Nanobody mutations against a Nudix hydrolase domain-containing protein

The target is a Nudix hydrolase domain-containing protein from Pseudomonadota: MSVDKACPVVLRRREILEILAFEHPLAGLQLVKGSVEPGEPTDVAAARELFEEAGIQGTAVRALGTWRAPATGHLWAFHECHVAQPLPETWVHHAEDDGGHEFRFFWHPLMSEPGAAWHQLFKDALGFIRLSLATPD

The starting nanobody, numbered sequentially rather than by an antibody scheme, is: QVKLEESGGGLVQAGGSLRLSCAASGRTDSISITGWFRQTPGKERELVAAIFWSSGSTHYADSVKGRFTISRDNAKSTVYLQMNSLKPEDTAVYYCAAELEGSYPFYWGPGTQVTVSS

Predicted starting complex, target first:
């Protein structure tokens, strides 16, 4: 019923479609996500989490849908976010959450199979994002 | 390669039920995600439901939650969409789509018409 997490989806197109992801120093490869605050619209939460976790300012421009994570039962809302400034191939951001961590950001080819370093929860999240963007021939 | 074929569509009265099947043949042991989509004329295709083969997790569009159930039969490489409490707004062509592990793009079936009369 209520949304628990917001997941900002930042895409770019070079030769292939890529999605912004990061390496958590303790937990491996992930997508940005965070808790929706009481009364907070999920598109606002997605942009806020992008700033807090990645250090970039973006705007939610399209709702991609909701997905219930099987391990936790949490409902995640996905929002495609646009960022006006060019972004590097990689960077490190100090996130204050949970006592502070250094997140290393990188671009993952969205249509490539995520490797073993990805937690299964985020492999499923990537699959949902691919489904939400799928088009027939 | 994977080939998908939908069946089970047709005409049904509002409040009725239908069960769609998506039969897969070919490299079915590599399927990682199967989804059901629907499309009405003049509108974009809508994701209706999905099942993730490895985790067993499922997804439903808000418009069908509590009425539709996606499931699979591993022995037959078939995914089902049980549609209950059907409404006229469920009228659409229904497509199944599958993604193979390590492959892009999704493979699509030809679609099956579902028509719900009031």
């Amino acid at each position: 019923m209520s949304v628990d997490k917001a997941c900002p989806v930042v895409l770019r197109r070079r030769e292939i479609l890529e999605i912004l992801a990061f390496e958590h120093p303790l937990a491996g490869l992930q997508l940005v996500k965070g808790s929706v605050e009481p009364g907070e619209p999920t598109d606002v939460a997605a942009a806020r989490e992008l700033f807090e976790e990645a250090g970039i300012q973006g705007t939610a421009v399209r709702a991609l849908g909701t997905w219930r994570a099987p391990a936790t039962g949490h409902l995640w809302a996905f929002h495609e976010c646009h960022v006006a400034q060019p972004l590097p191939e990689t960077w490190v951001h100090h996130a204050e959450d949970d006592g502070g961590h250094e997140f290393r950001f990188f671009w993952h080819p969205l249509m490539s199979e995520p490797g073993a370093a990805w937690h299964q929860l985020f492999k499923d999240a990537l699959g949902f994002i691919r489904l939400s963007l799928a088009t027939p021939d | 390669q994977v080939k998908l074929e939908e069946s089970g569509g047709g005409l049904v009265q509002a409040g009725g039920s239908l069960r769609l099947s998506c039969a897969a043949s070919g490299r079915t042991d590599s399927i990682s995600i199967t989804g059901w989509f629907r499309q009405t004329p003049g509108k974009e295709r809508e994701l209706v439901a999905a099942i993730f083969w490895s985790s067993g997790s499922t997804h439903y569009a808000d418009s069908v939650k509590g009425r539709f159930t996606i499931s699979r039969d591993n022995a037959k490489s078939t995914v089902y969409l049980q549609m209950n409490s059907l409404k006229p707004e469920d009228t659409a062509v229904y497509y199944c789509a599958a993604e193979l592990e390590g492959s892009y793009p999704f493979y699509w079936g030809p679609g099956t018409q579902v028509t719900v009369s009031s």

All structures and effects on binding here are a prediction model's presumably reasonable guesses, not measurements.

Trial 1 makes S57A and T58Y in the binder's CDR2 and E101R in CDR3. S57 rests on target P70, T58 has no steady contact, and E101 sits against the like-charged target E113. The set is predicted to be advantageous and becomes the reference, the design on which further trials build. A57 and F52 now reach target W67, Y58 hydrogen-bonds to target R68, and R101 only grazes E113. Added contact and relief of repulsion may both contribute.

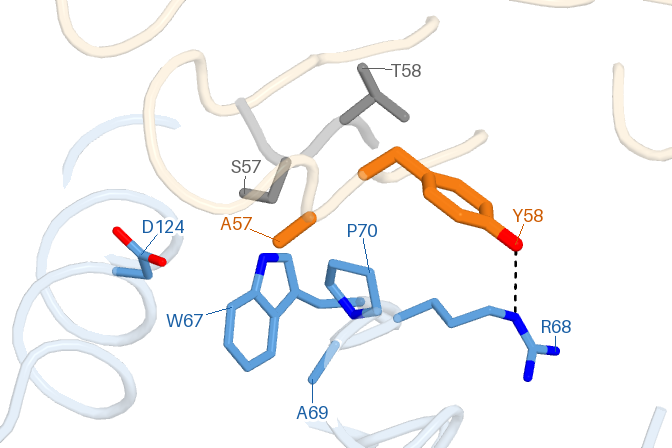
S57A and T58Y near target W67, R68 and P70, with old side chains gray, new ones orange and target residues blue. These views use one predicted model apiece and draw its polar contacts as dashes; the text counts only contacts that most of the models share.

Trial 2 combines F52L, A57L and G102A. In CDR2, F52 lies against target W67, D124, G127 and F128, and A57 against W67 and P70; G102 in CDR3 brushes target E113. The combination is predicted to be severely damaging. L52 keeps only D124 and L57 only P70, although the A102 backbone hydrogen-bonds to E113. Leucine probably cannot cover the surface that the flat ring does.

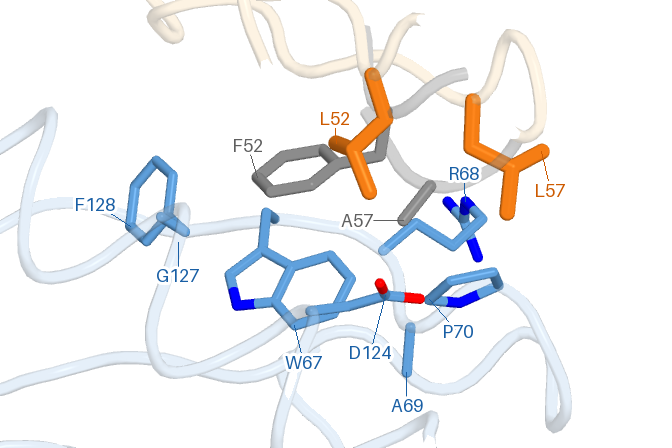
A57L and F52L with target W67, P70, D124 and F128.

Trial 3 joins F52L to Y58R and Y104K, replacing the ring on target G127 and F128, the tyrosine bonded to target R68, and the CDR3 tyrosine on target M111. Heavy damage is predicted. The binder cannot be placed reliably, so its new contacts are unknown, but arginine at 58 might repel R68.

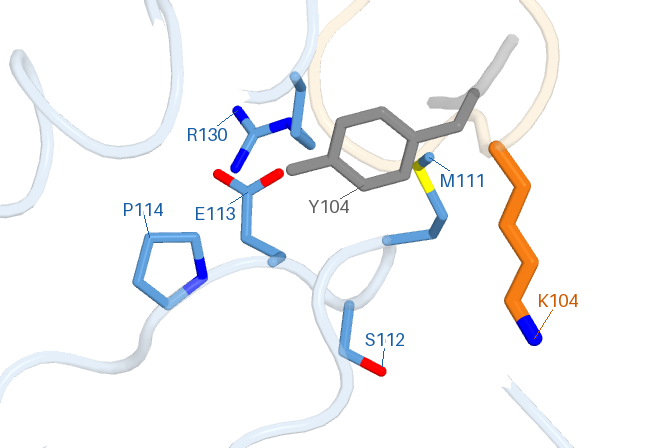
Y104K beside target M111, E113 and R130.

Trial 4 tries F52L with G102N and F106M. Besides the F52 ring, this alters the glycine near target E113 and a CDR3 ring lying on target R130, L131 and A134. These mutations are predicted to be very damaging, and no dependable complex emerges. Flexible aliphatic chains may be poor substitutes for two broad rings.

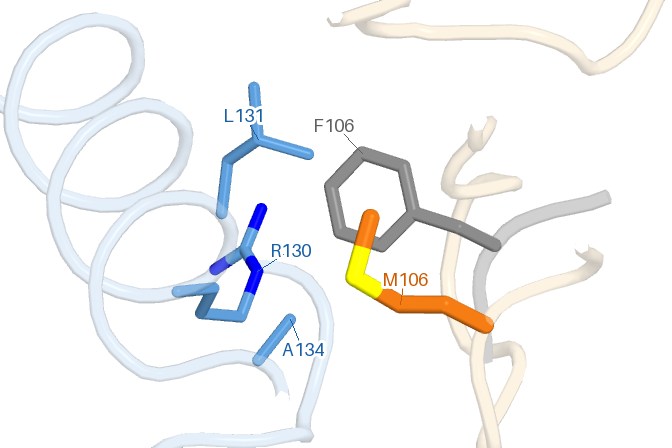
F106M beside target R130, L131 and A134.

Trial 5 makes A57L, Y58E and E99S. A57 and Y58 contact the target's W67 to P70 stretch, while E99 in CDR3 forms a salt bridge with target R130. The predicted effect is strongly damaging. The new arrangement is uncertain, but serine cannot supply the charge that pairs with R130, a plausible cost.

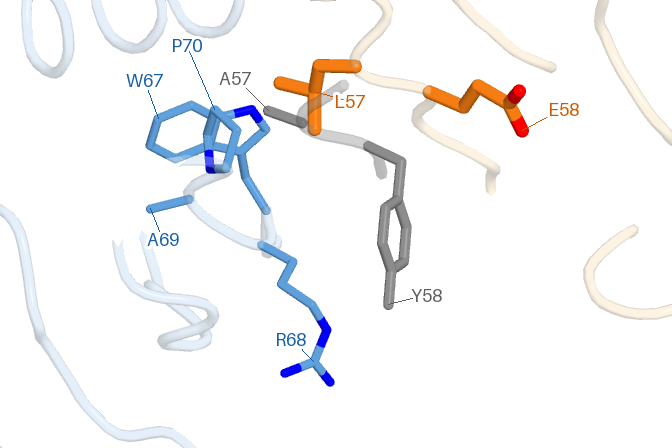
A57L and Y58E along target W67, R68 and P70.

Trial 6 introduces S55K, Y58E and Y104I. S55 in CDR2 hydrogen-bonds to target D124, Y58 to target R68, and Y104 leans on target M111. This variant is predicted to be severely damaging, with no clear binding geometry. Both new charges look complementary to those hydrogen-bond partners, which suggests that charge matching alone does not make up for two lost tyrosines.

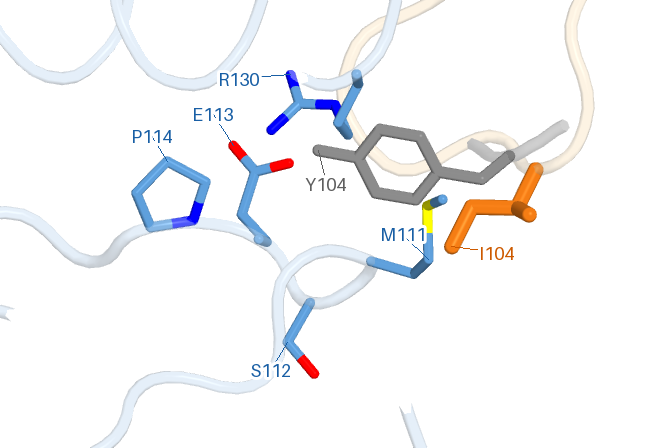
Y104I near target M111 and E113, with the variant overlaid on the reference pose.

Trial 7 tests I33N, Y58K and E99Y. I33 in CDR1 covers target G127, while Y58 and E99 engage target R68 and R130, respectively. Together they are predicted to be highly damaging. No contacts can be assigned with confidence; a polar amide in a hydrophobic spot and the missing salt bridge are both possible causes.

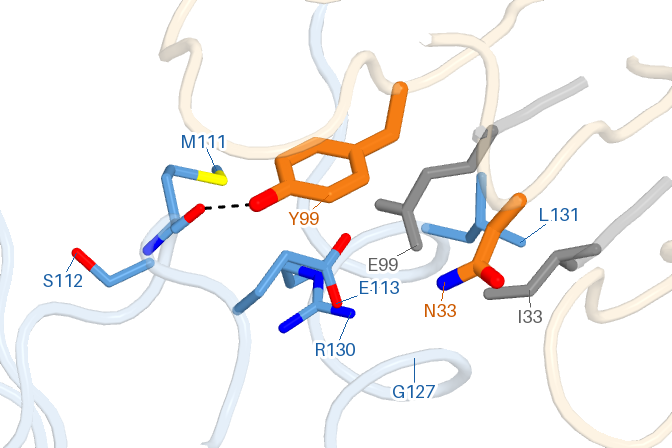
E99Y and I33N with target G127, R130 and L131.

Trial 8 brings F52Y, A57L and G102T. F52 and A57 share target W67, and G102 lies at the edge of target E113. The prediction is for a very damaging change, and the binder finds no settled position. Tyrosine adds only a hydroxyl, which might be awkward to bury, but either other mutation could be responsible.

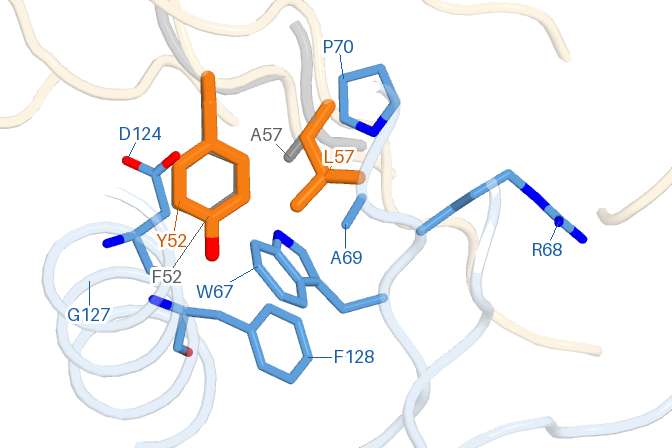
F52Y and A57L near target W67, P70 and F128, with the variant overlaid on the reference pose.

Trial 9 applies A57R, E99R and F106T, where the old residues meet target W67 and P70, target R130, and the target's R130 to A134 patch. The trio is predicted to be severely damaging. Its placement is unresolved, though R99 would presumably turn attraction to R130 into repulsion, and threonine offers little hydrophobic surface.

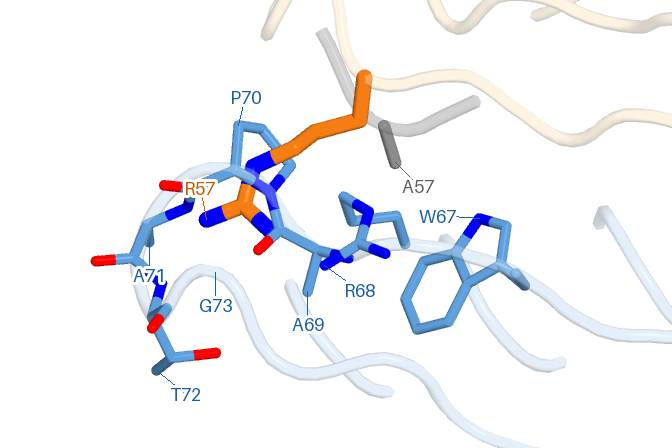
A57R near target W67, R68 and P70, with the variant overlaid on the reference pose.

Trial 10 makes F52K, H59T and Y104W. F52 and H59 in CDR2 both touch target F128, H59 also hydrogen-bonds to the target T66 backbone, and Y104 meets target M111. A strongly damaging result is predicted, without a trustworthy complex. Burying lysine's charge on a largely hydrophobic surface is one likely penalty.

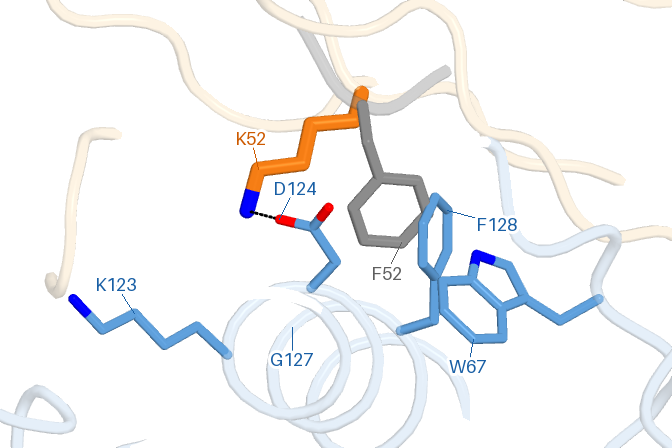
F52K among target W67, D124, G127 and F128.

Trial 11 changes CDR3 with S103T, P105R and F106W. S103 and P105 have no steady partner, whereas F106 rests on target R130, L131 and A134. The mutations are predicted to be advantageous, and all three enter the reference. W106 keeps L131 and A134, T103 skims target M111, and R105 stays free. Y104 gains packing and a hydrogen bond with target E113, while F52 and A57 leave target W67 and S55 loses its bond to target D124. A better-seated CDR3 may outweigh those losses, though no single mutation can take the credit.

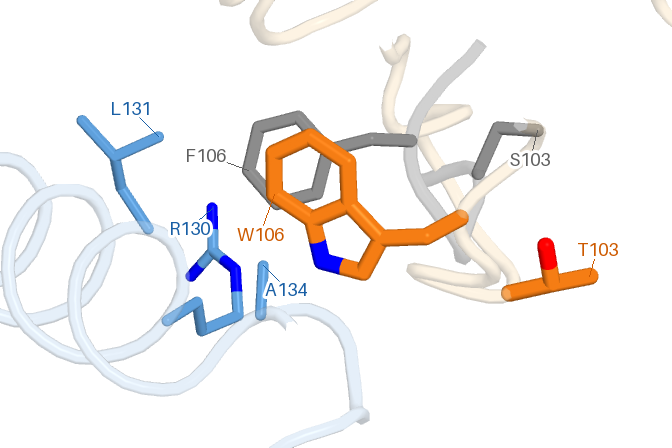
F106W and S103T, with target R130, L131 and A134.

Trial 12 makes D29S in CDR1, with S54D and the reversion A57S in CDR2. D29 has no lasting contact, S54 grazes target D124, and A57 sits on target P70. This set is predicted to be advantageous and is carried forward as the reference. S57 keeps P70, neither S29 nor D54 holds the target, and F52 regains target W67. The contacts do little to explain the gain.

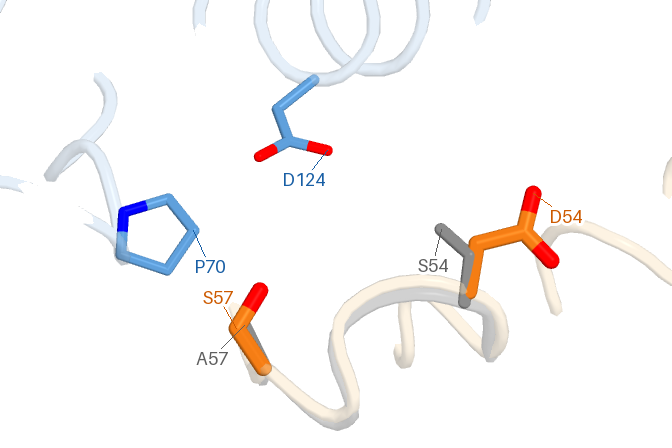
A57S and S54D with target P70 and D124.

Trial 13 tests I33L, F52Q and Y104R. I33 and F52 share target G127 and L131, with F52 also on W67 and F128; Y104 now spans target M111 to P114 and R130. The change is predicted to be severely damaging. L33 loses L131, and Q52 touches only target D124. R104 forms a salt bridge with target E113 but approaches the positive R130. The new polar contacts apparently fail to repay the lost packing.

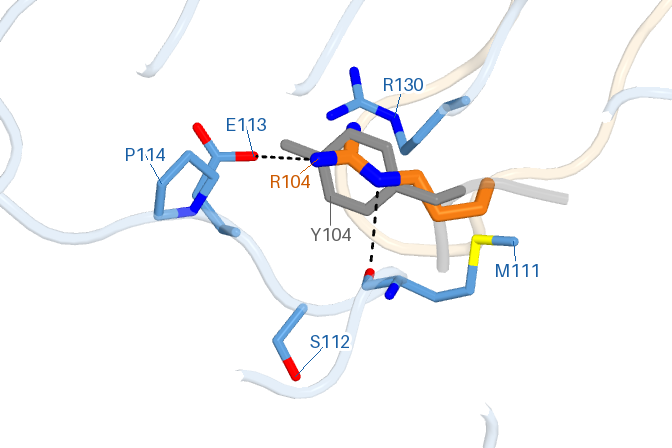
Y104R beside target M111, E113 and R130.

Trial 14 combines I33R, F52Y and Y104P, altering both residues over target G127 and the ring along the target's M111 loop. It is predicted to be highly damaging, leaving no reliable pose. Arginine may crowd the hydrophobic patch, and proline can neither reach as tyrosine does nor donate its hydrogen bond.

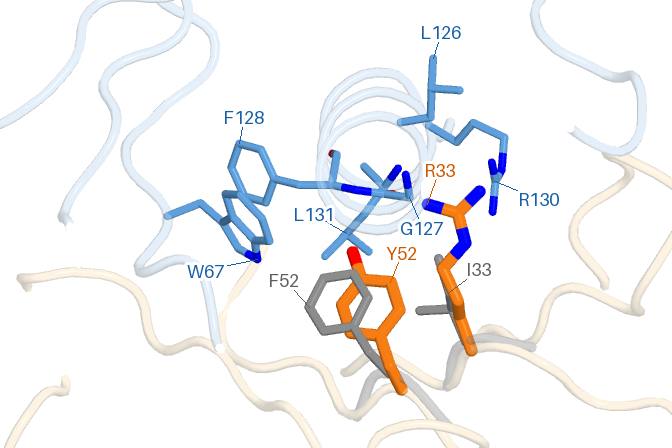
F52Y and I33R near target G127, F128 and L131, with the variant overlaid on the reference pose.

Trial 15 introduces F52N, S55A and Y104D. F52 covers the target helix at G127, S55 lightly touches target P70 and D124, and Y104 bonds to target E113. Severe damage is predicted, and the complex is poorly defined. Losing both rings probably costs packing, and aspartate could repel E113.

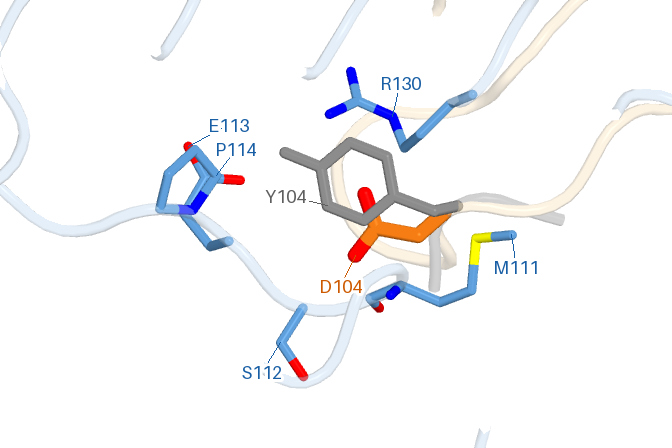
Y104D near target M111, E113 and R130, with the variant overlaid on the reference pose.

Trial 16 makes S57V, H59Q and Y104E, at residues resting on target P70, F128 and the M111 loop, respectively. The outcome is predicted to be very damaging. V57 keeps P70, Q59 moves to target W67, and E104 retains M111 but trades target E113 for target R13 and L17. Elsewhere, I33 loses target L131, and binder D54 and K65 approach like charges at target E113 and R68. This suggests a shift into a less favorable fit.

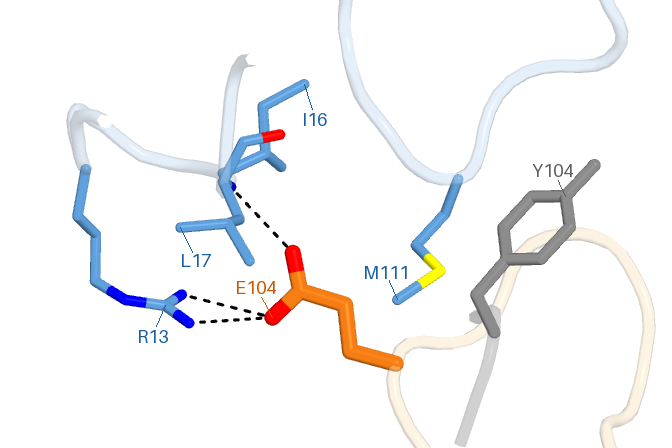
Y104E with target R13, L17 and M111, with the reference binder overlaid on the new pose.

Trial 17 tries S55V, S57W and Y104T. Both serines lie by target P70, and Y104 covers target M111 to P114. The set is predicted to be strongly damaging and gives no credible placement. Tryptophan may be too bulky beside P70, and threonine too short to span the target loop.

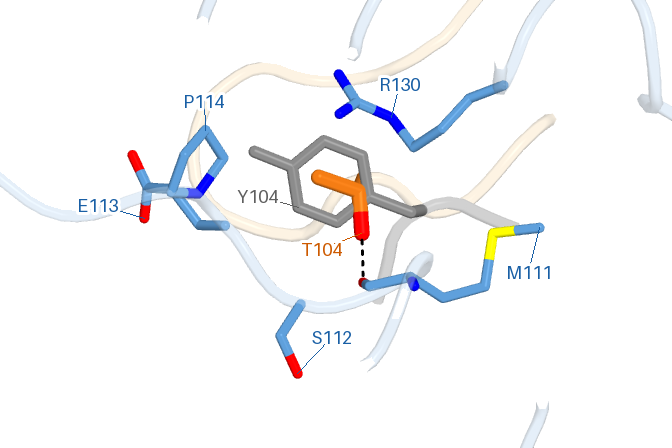
Y104T beside target M111, E113 and P114.

Trial 18 applies I33L, S57G and R101H. I33 contacts target G127 and L131, S57 meets target P70, and R101 just reaches target E113. These mutations are predicted to be severely damaging. H101 hydrogen-bonds to E113, but G57 only brushes the target, and binder L33, F37, A50 and F52 all lose L131. The loosened grip on that leucine probably outweighs the added hydrogen bonds.

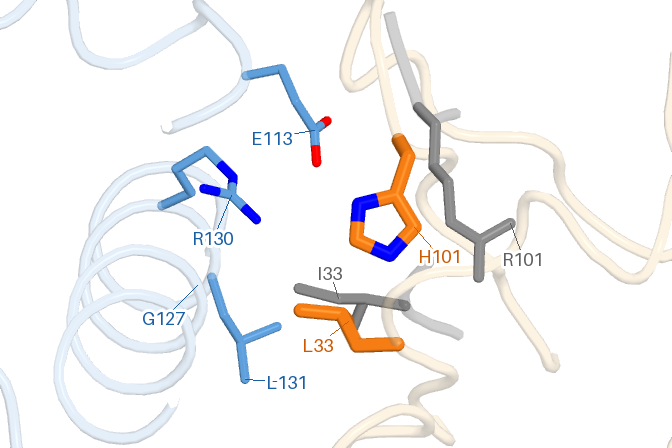
I33L and R101H with target E113, G127 and L131.

The best design is the reference from trial 12, predicted to be far better than the start. It carries D29S, S54D, T58Y, E101R, S103T, P105R and F106W: QVKLEESGGGLVQAGGSLRLSCAASGRTSSISITGWFRQTPGKERELVAAIFWDSGSYHYADSVKGRFTISRDNAKSTVYLQMNSLKPEDTAVYYCAAELRGTYRWYWGPGTQVTVSS

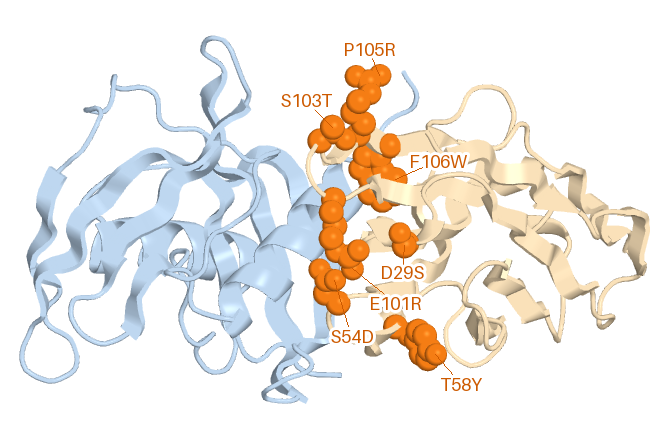
The whole final complex, with the target pale blue, the binder pale orange and side chains that differ from the start as orange spheres.

The predictions favor a binder that surrounds target L131 with hydrophobic side chains, here I33, F37, L47, A50, F52 and W106. They prefer isoleucine at 33, phenylalanine at 52 and an aromatic ring at 106. Around that core, they favor an acidic E99 facing target R130 and a tyrosine at 104 lying along target M111 to P114 and bonding to E113. Binder H59 covers target F128, while framework R45 and W108 hold the target's tail around P136. Serine or alanine suits position 57. Y58 and R101 belong to a favorable set, but neither has a firm contact in the final complex.

The predictions disfavor replacing F52 or Y104, even with other aromatics, removing the acid at 99, putting bulk or glycine at 57, and trading hydrophobic packing for extra polar bonds. Every trial changes three residues at once, so these preferences are inferences from recurring patterns and modelled contacts.